The target is a toxin from an unclassified member of the Elusimicrobiota, and the sequence shown may be only one domain of it: MAASRKQVQNFLTNFKKAAQQELSVIPRKINLEFLTQHGLTPKERKEVILGLTVKDYFKGPEGDERAPGPQDIWFFGVEYQYLEIYIKLQLVEEKEESTGTAIKHAKCISFHQAQWPMRYPYEGE
The starting binder is an antibody Fv, with heavy-chain residues marked H:, light-chain residues marked L:, and each chain numbered straight along its sequence: VH: QVQLQESGAEVMKPGASVKISCKATGYSITSNDIEWMKQRPGGGLEYIGEINPKFGNTYYNEKFKGKATFTADTSSNTAYMQLSSLTSEDSAVYYCARLDESERYWGQGTTLTVSS VL: DIELTQSPATLSVTPGDSVSLSCRASQSVNNRLHWYQQKSHEPPRLLIKYASTLESGIPSRFSGSGSGTDFTLSINSVETEDFGMYFCGQAKSYPPTFGGGTKLEIK

Co-folded model of the target and the binder:
């Protein structure tokens, strides 16, 4: 079952807040090659991610309840310069040792061209 | 190392139902969607639909709504497709496939023959 | 649904010949068109992705061209291992759809 529009907006709001501070992109080969192959910069990648809206939502959250910690992955797609980009995002909460304050870390797990079509439940909205 | 193992060939009578299995080895089936495809002899592929095995969400090609039903059993690491009200038009090879971001991994195919 | 029409249905050629296979879409798929090879009793094998990008491990005698609605798969100097079925598939919109195939057979 897809997340509600409100749940997606909540996630994006929280994710973008954390990503403005720092966006960590997992250095997977497919992510690195995508930027090189298409002449995209890390700055452009961050701008695309920060520009996501509910209409770009594909699916999620997906995670394993048996795994420790927040494992929820959210999936988005966006057309940028005629590329349909497959995007996987995760918001991870950790406590800062010195203050005990909860800190949220924005992670991008995937940022590369989609091979298959994605469905966008909220595209017409 | 990653494999999808489909159930063996089936011969069925018209009007029956059949359930084809797709067992994942080398990874957890909850990691990716499982897609199902149909291919008639000498013909092209037809996309039937897909399932998210972790949450049970399904999407069906309109052409196959009411014909195909997807389920998954995460404890056995297996996805299933049930085909109902079989006719000779359902005779085909059926593939399951794991859709990973950059690659598709195919099962070996299950041949279904529907004859009286 | 986006319909893909492949032509010809069958090509009979001698090894060493060069051939072109056509795929036409009923509406634009931009460059979201992939080519597959299928041998008897095997699942499809991806050859060309995004109309013209050769998949890793595929011989350079294969190439693809086109965009929008008209696409071509070319095989330069056909080898005996190339005989089999060739399909195009679009990945622009749901449902993904496929052509009926072109059979490449020995003359």
């Amino acid at each position: 079952m897809a997340a509600s529009r409100k749940q997606v907006q909540n996630f994006l709001t929280n994710f973008k807040k954390a990503a403005q501070q720092e966006l960590s992109v997992i250095p997977r080969k497919i992510n690195l090659e995508f930027l090189t192959q298409h002449g995209l910069t890390p700055k452009e990648r961050k701008e695309v991610i920060l520009g996501l809206t509910v209409k770009d939502y594909f699916k999620g959250p997906e995670g394993d309840e048996r795994a420790p910690g927040p494992q929820d992955i959210w999936f988005f797609g966006v057309e940028y310069q005629y590329l349909e980009i497959y995007i996987k995002l995760q918001l991870v909460e950790e406590k800062e040792e010195s203050t005990g304050t909860a800190i949220k870390h924005a992670k991008c797990i995937s940022f590369h061209q989609a091979q298959w079509p994605m469905r966008y439940p909220y595209e017409g909205e | 190392q990653v494999q999808l193992q489909e159930s063996g060939a089936e011969v069925m009578k018209p009007g029956a139902s059949v359930k084809i299995s797709c067992k994942a080895t080398g990874y957890s089936i909850t990691s990716n969607d499982i897609e199902w495809m149909k291919q008639r002899p000498g013909g092209g592929l037809e996309y039937i639909g897909e399932i998210n095995p972790k949450f049970g969400n399904t999407y069906y090609n309109e052409k196959f709504k009411g014909k195909a039903t997807f389920t998954a059993d995460t404890s056995s690491n297996t996805a299933y497709m049930q085909l109902s009200s079989l006719t000779s038009e359902d005779s085909a090879v059926y593939y399951c496939a794991r859709l990973d971001e950059s690659e598709r991994y195919w099962g070996q195919g299950t041949t279904l023959t529907v004859s009286s | 649904d986006i319909e893909l029409t492949q032509s010809p249905a069958t090509l009979s050629v001698t090894p060493g010949d060069s051939v072109s296979l056509s795929c036409r879409a009923s509406q634009s798929v931009n460059n979201r068109l992939h080519w597959y090879q299928q041998k008897s009793h095997e699942p499809p094998r991806l050859l060309i992705k995004y109309a013209s990008t050769l998949e890793s491990g595929i011989p350079s005698r294969f190439s693809g061209s086109g965009s929008g609605t008209d696409f071509t798969l070319s095989i330069n100097s056909v080898e005996t291992e190339d005989f089999g079925m060739y399909f195009c598939g679009q990945a622009k919109s749901y449902p993904p759809t496929f052509g009926g195939g072109t059979k490449l057979e020995i003359k």
Every verdict on binding below is a prediction resting on a modelled interface, and the structures are computed too; nothing here has been measured.

Is H:p.Lys54Tyr deleterious to binding of the target? Yes, it is predicted to be deleterious, and plainly so. The starting design stays the running best. H:Lys54 sits in CDR-H2, where it packs against target Gly63. Once it becomes tyrosine, the model no longer settles on a position for the side chain, so that contact can't be counted on. Tyrosine is aromatic and uncharged where lysine is flexible and positive, but the contacts don't show why the swap costs binding here.

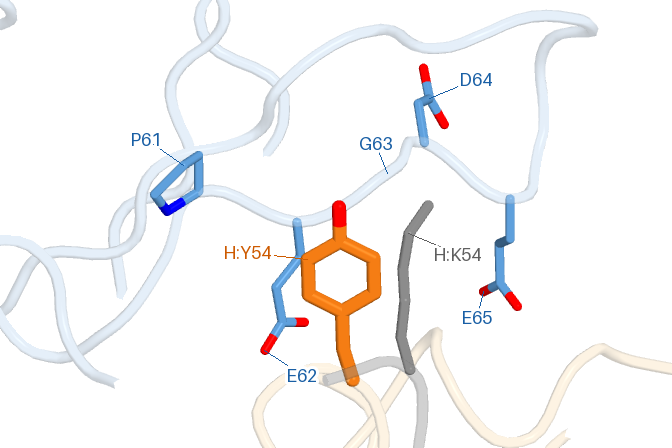
Close-up of H:p.Lys54Tyr, with the old side chain in gray, the new one in orange and target residues Pro61, Glu62, Gly63, Asp64 and Glu65 in blue. Only one of the repeated predictions is pictured each time, with dashes for its possible hydrogen bonds; the text goes by what most predictions agree on, which may be fewer bonds.

Is H:p.Asp33Glu likely to be harmful to binding? No, it is predicted to be neutral, so the running best is unchanged. H:Asp33, in CDR-H1, forms a salt bridge with target Lys59 but also lies near target Glu62, which carries the same negative charge. Glutamate keeps the salt bridge and packs against Lys59 as well. Elsewhere, L:Pro96 loses its packing on target Pro117. The likely reason for the flat result is that both side chains bring the same negative charge to Lys59.

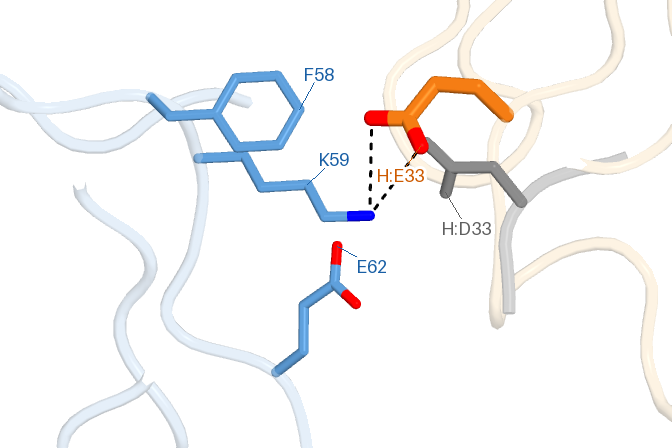
Close-up of H:p.Asp33Glu beside target residues Phe58, Lys59 and Glu62.

I'd be very thankful if you could tell me whether the H:p.Glu101Tyr plus L:p.His34Ser variant loses or gains affinity relative to the running best. It is predicted to lose affinity, and the running best stands. H:Glu101, in CDR-H3, makes salt bridges with target Arg28 and Lys88, packs on Tyr86 and Lys88, and hydrogen-bonds to Ser110 and His112. L:His34, in CDR-L1, hydrogen-bonds to the backbone of target Gln115. Neither new side chain is placed with confidence. Tyrosine has no negative charge to offer Arg28 and Lys88, which probably hurts, but the two replacements came together and their shares can't be separated.

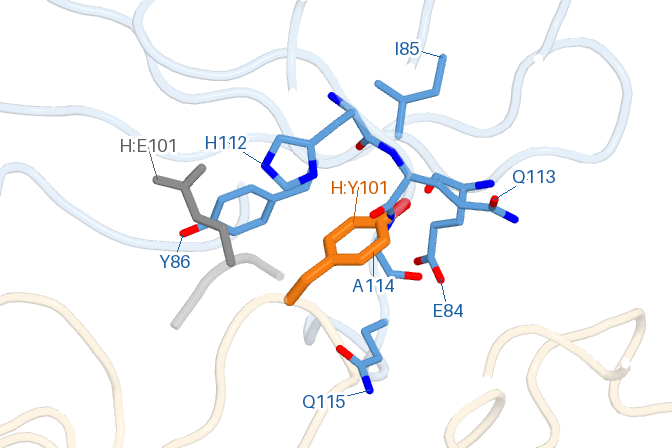
Close-up of H:p.Glu101Tyr, the variant laid onto the earlier design's pose, with target residues Glu84, Ile85, Tyr86, His112, Gln113, Ala114 and Gln115.

Which direction does binding move with H:p.Asp33Glu, H:p.Lys54Tyr and H:p.Phe55Ser together? Upward, by a large predicted margin, and this variant becomes the running best. H:Glu33 again packs on and pairs with target Lys59. H:Tyr54 now has a clear place: it packs on target Glu62 and Gly63 and hydrogen-bonds to the backbone of Gly63. H:Phe55, which had packed on target Pro61 and Glu62, gives way to a serine that makes only slight contact with Met1. The salt bridge from H:Glu50 to target Arg119 is lost. Alone, the first replacement was neutral and the second harmful, so the gain seems to depend on the combination. One possibility is that the small serine leaves room for Tyr54.

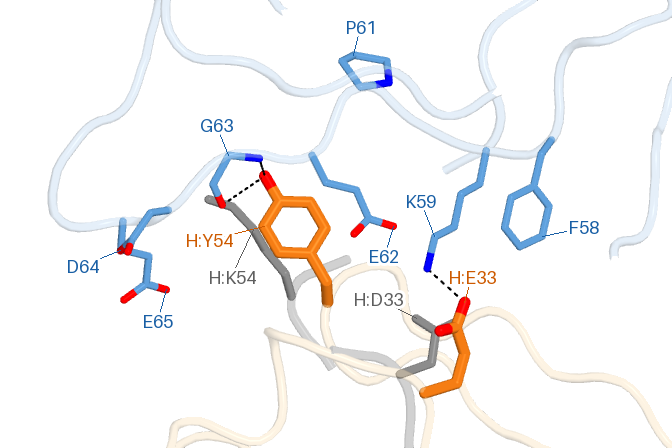
Close-up of H:p.Lys54Tyr and H:p.Asp33Glu with target residues Phe58, Lys59, Pro61, Glu62, Gly63, Asp64 and Glu65.

I am working through a panel of designs and would really appreciate your view: does H:p.Glu35Gly with L:p.Tyr94Phe make the binder stick better to the target? Yes, it is predicted to improve binding, and it becomes the running best. H:Glu35, in CDR-H1, had hydrogen-bonded to and packed on target Trp116; glycine has no side chain to do either, and H:Met37 also stops packing there. L:Phe94, in CDR-L3, gives up tyrosine's hydrogen bond to the backbone of target Pro117 but still packs on Pro117, Met118 and Arg119. In exchange, H:Ser31 hydrogen-bonds to target Glu65 and H:Glu50 to Trp116. Those new bonds may offset the losses, though the pair leaves open which replacement matters.

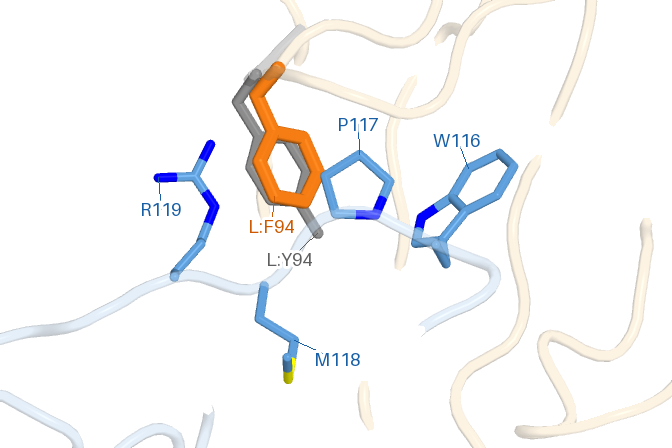
Close-up of L:p.Tyr94Phe with target residues Trp116, Pro117, Met118 and Arg119.

Is H:p.Tyr54Asn deleterious to binding of the target? Yes, it is predicted to be deleterious, and the running best is kept. H:Tyr54 packs on target Glu62 and Gly63 and hydrogen-bonds to the backbone of Gly63. Asparagine manages only a slight touch on Glu62. The backbone of H:Glu103 picks up a hydrogen bond to target Gln115, but this evidently doesn't make up the difference. Asparagine is smaller and has no aromatic ring, which probably explains the lost packing.

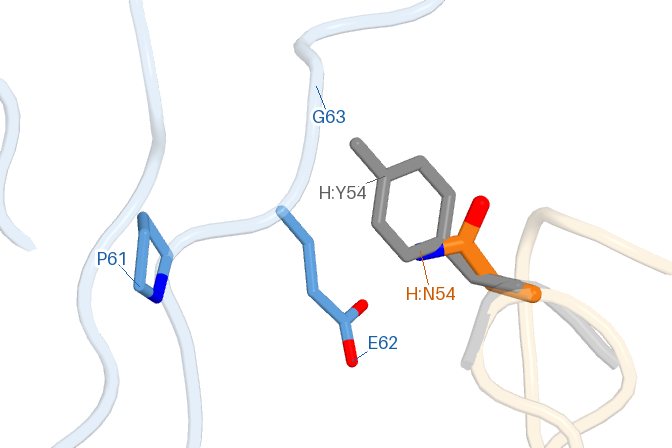
Close-up of H:p.Tyr54Asn with target residues Pro61, Glu62 and Gly63.

Is H:p.Ser55Phe likely to be harmful to binding? Yes, it is predicted to be very harmful, and the running best is unchanged. This puts back the phenylalanine of the starting design, but now beside H:Tyr54. The serine it replaces makes only slight contact with target Met1, so there is little direct contact to lose, and the model can't place the new ring with confidence. Two bulky aromatic neighbors may simply crowd each other, which would also fit the poor result for Tyr54 when it was first tried beside Phe55.

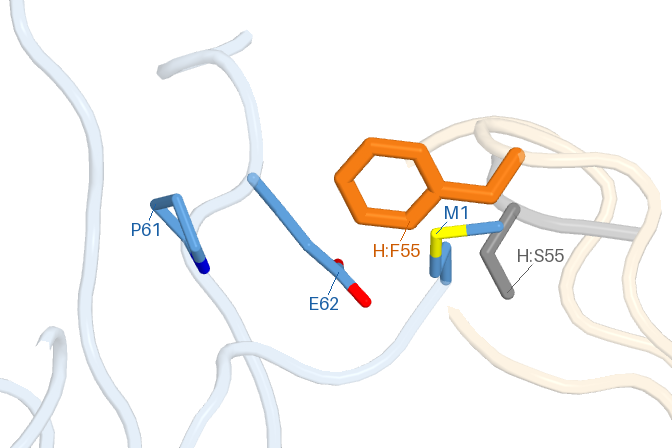
Close-up of H:p.Ser55Phe with target residues Met1, Pro61 and Glu62.

I'd be very thankful if you could tell me whether the H:p.Leu99Lys plus H:p.Glu101Lys variant loses or gains affinity relative to the running best. It is predicted to lose a great deal of affinity, and the running best stands. Both residues are in CDR-H3. H:Lys99 still packs on target Trp116, as leucine did. H:Lys101 packs on target Ile30 and His112, but the salt bridges to Arg28 and Lys88 and the hydrogen bond to Ser110 are gone. H:Glu103 gains contacts with Trp116 and L:Asn30 a hydrogen bond to Glu79, while H:Glu50 and H:Arg104 lose theirs with Trp116. Placing a positive charge near Arg28 and Lys88 is the likeliest problem, though Lys99 may share the blame.

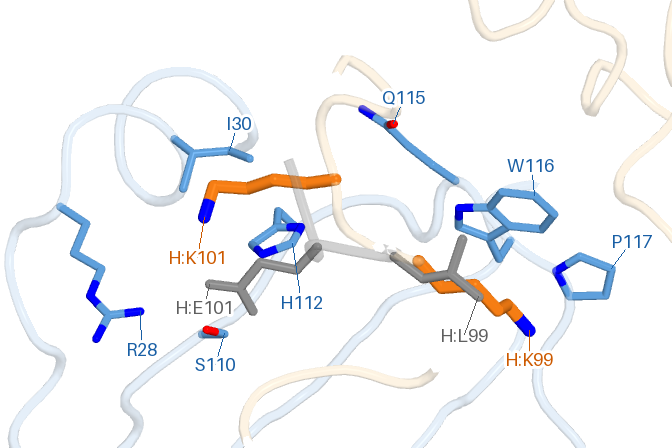
Close-up of H:p.Glu101Lys and H:p.Leu99Lys with target residues Arg28, Ile30, Ser110, His112, Gln115, Trp116 and Pro117.

Which direction does binding move with L:p.Asn30Tyr? Upward, the prediction says, and the variant becomes the running best. L:Asn30, in CDR-L1, only brushes target Glu79 and Tyr82. Tyrosine packs properly on Tyr82, and nearby L:Arg32 gains a salt bridge with Glu79 and a hydrogen bond to the backbone of Tyr82. As this is a single replacement, the predicted gain belongs to it. An aromatic side chain facing another aromatic one is a plausible reason.

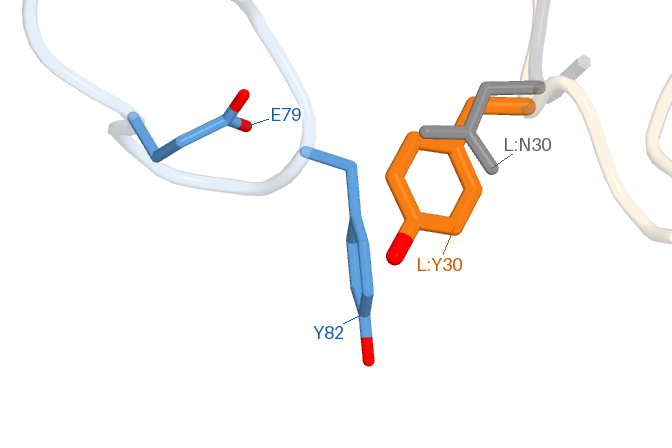
Close-up of L:p.Asn30Tyr with target residues Glu79 and Tyr82.

I am working through a panel of designs and would really appreciate your view: does H:p.Leu99Lys with H:p.Ser102His and L:p.Phe94Tyr make the binder stick better to the target? No, it is predicted to make binding worse, and the running best stays. H:Lys99 keeps its packing on target Trp116, H:His102 packs on Ile30 where serine had only grazed it, and L:Tyr94 recovers the hydrogen bond to the backbone of Pro117 while keeping its packing. H:Tyr54 also packs on Gly63. Against that, H:Ser31 loses its bond to Glu65, and both H:Tyr47 and H:Glu50 lose contact with Trp116. Those losses may outweigh the gains, but no single replacement can be held responsible.

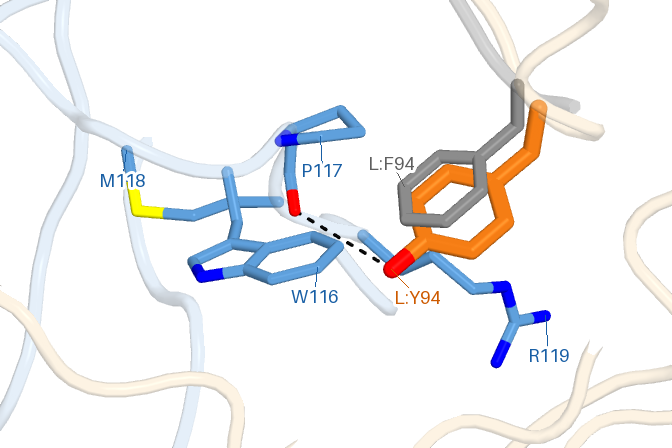
Close-up of L:p.Phe94Tyr with target residues Trp116, Pro117, Met118 and Arg119.

Is H:p.Glu33Gln with H:p.Ser55Trp deleterious to binding of the target? Yes, it is predicted to be strongly deleterious, and the running best is kept. H:Gln33 packs on target Phe58 but no longer pairs with Lys59. H:Trp55 packs on Met1, Ala2 and Glu62, where serine reached only Met1, so added contact at this position doesn't rescue the variant. Glutamine is neutral and can't form a salt bridge with Lys59, which is a likely part of the cost. The two effects aren't separated here.

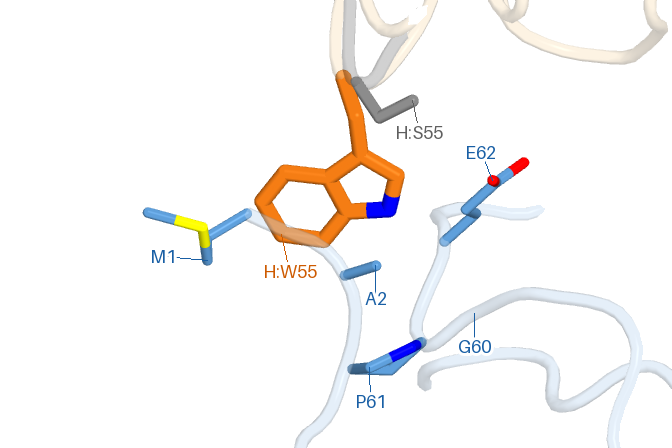
Close-up of H:p.Ser55Trp with target residues Met1, Ala2, Gly60, Pro61 and Glu62.

Is H:p.Tyr59Trp with L:p.Phe94Trp likely to be harmful to binding? No, the pair is predicted to be neutral, and the running best is unchanged. H:Trp59, in CDR-H2, packs on target Arg119 just as tyrosine did. L:Trp94 keeps Pro117 and Arg119 but lets go of Met118. H:Glu33 gains a salt bridge with Arg119 and H:Tyr54 packs on Gly63, while H:Glu50 loses its hydrogen bond to Trp116. Both replacements swap one aromatic side chain for another, which probably explains why little changes overall.

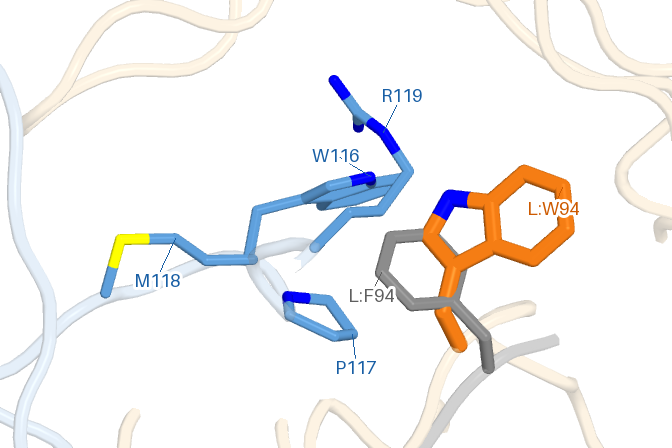
Close-up of L:p.Phe94Trp with target residues Trp116, Pro117, Met118 and Arg119.

I'd be very thankful if you could tell me whether the H:p.Asn57Ser, L:p.Arg32Gln and L:p.Ser52Thr variant loses or gains affinity relative to the running best. Neither gain nor loss is predicted, so the running best stands. H:57 and L:52 make no steady contact with the target before or after. L:Arg32 is the busy one: it has salt bridges with target Glu79 and Glu84 and a hydrogen bond to the backbone of Tyr82. Glutamine gives these up and hydrogen-bonds to the backbone of Ala114 instead, while the backbone of H:Ser102 gains a bond to Gln115. Those new bonds may compensate, but the contacts alone don't settle it.

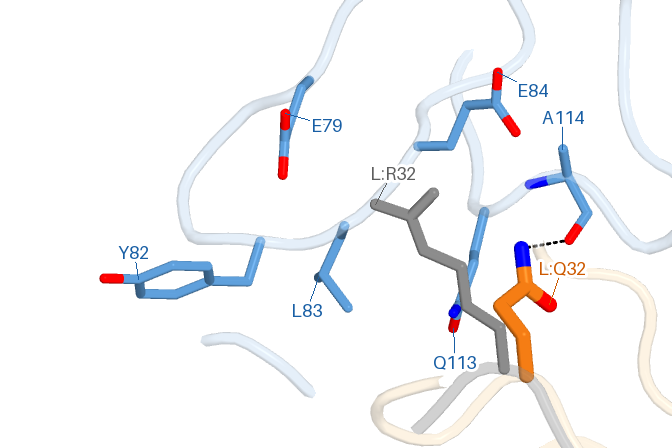
Close-up of L:p.Arg32Gln with target residues Glu79, Tyr82, Leu83, Glu84, Gln113 and Ala114.

Which direction does binding move with H:p.Tyr54Gln? Downward, according to the prediction, and the running best is retained. Both the tyrosine and the glutamine pack on target Glu62, so the listed contacts don't explain the drop. What glutamine lacks is the aromatic ring, as asparagine did at the same position, and that may be what counts.

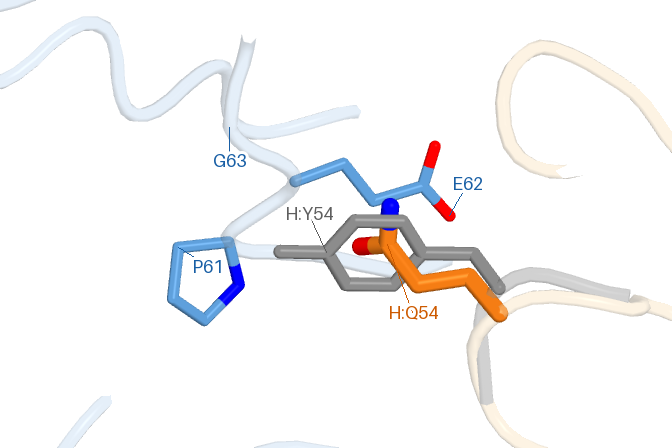
Close-up of H:p.Tyr54Gln with target residues Pro61, Glu62 and Gly63.

I am working through a panel of designs and would really appreciate your view: does H:p.Asn52Pro with H:p.Ser55Asp and L:p.His34Asn make the binder stick better to the target? No, it is predicted to make binding much worse, and the running best stays as it was. H:Asn52, in CDR-H2, hydrogen-bonds to target Glu62; H:Ser55 packs on Met1; L:His34 packs on Gln115 and hydrogen-bonds to its backbone. None of the three new side chains is placed with confidence. Proline's side chain can't hydrogen-bond to Glu62, which is one likely cost, but the three replacements can't be told apart.

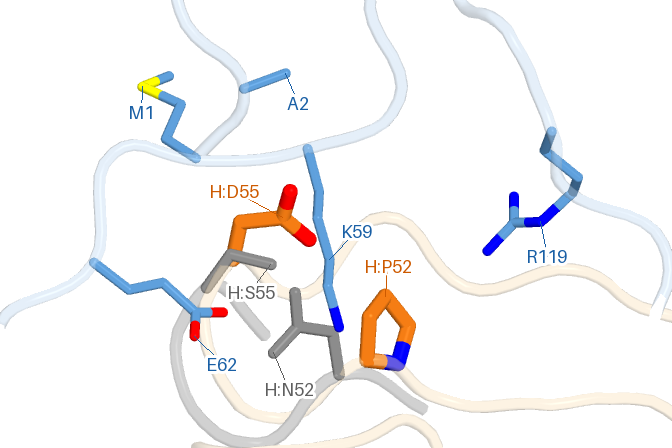
Close-up of H:p.Ser55Asp and H:p.Asn52Pro with target residues Met1, Ala2, Lys59, Glu62 and Arg119.

The best design overall is the one that took on L:p.Asn30Tyr. It also carries H:p.Asp33Glu, H:p.Glu35Gly, H:p.Lys54Tyr, H:p.Phe55Ser and L:p.Tyr94Phe, and it is predicted to bind far better than the starting design: VH: QVQLQESGAEVMKPGASVKISCKATGYSITSNEIGWMKQRPGGGLEYIGEINPYSGNTYYNEKFKGKATFTADTSSNTAYMQLSSLTSEDSAVYYCARLDESERYWGQGTTLTVSS VL: DIELTQSPATLSVTPGDSVSLSCRASQSVYNRLHWYQQKSHEPPRLLIKYASTLESGIPSRFSGSGSGTDFTLSINSVETEDFGMYFCGQAKSFPPTFGGGTKLEIK

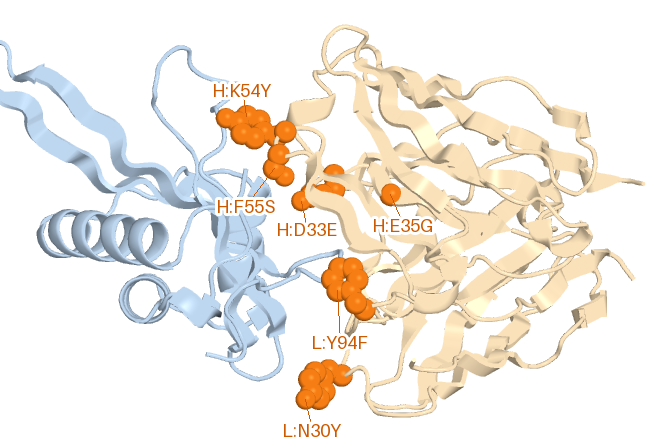
The whole final complex, with the target in pale blue, the binder in pale orange and the side chains that differ from the start shown as orange spheres.

So what does this target want from a binder? The predictions favor matching its charges first. Acidic side chains suit its basic patches: H:Glu101 facing Arg28 and Lys88, H:Glu33 facing Lys59, and H:Glu50 facing Arg119. At H:33, aspartate does about as well as glutamate, while the neutral glutamine appears only in a variant that fares far worse. At H:101, avoid lysine and probably tyrosine, though both were tried alongside other replacements.

In CDR-H2, the predictions favor tyrosine at H:54 with a small serine at H:55. Asparagine and glutamine at H:54 each do worse on their own. Phenylalanine at H:55 is clearly costly beside Tyr54, and tryptophan and aspartate appear only in variants that do badly. H:Asn52, bonded to Glu62, looks worth keeping.

On the light chain, an aromatic residue at L:30 is favored against Tyr82. L:94 seems to accept phenylalanine or tryptophan; tyrosine is less clear, since its return came with other changes. L:His34 is best left alone, because both variants that replace it fare worse, again in company. L:Arg32 makes good charge pairs with Glu79 and Glu84, yet losing them within a triple change costs nothing overall.

Finally, target Trp116 is a broad surface that several binder residues share, among them H:Tyr47, H:Leu99, H:Arg104 and L:Pro96. Lysine at H:99 still packs there but appears only in losing variants, so leucine is the safer choice. A new contact is not a gain in itself: what the predictions reward is the right charge, size or ring in the right place, with neighbors that leave it room.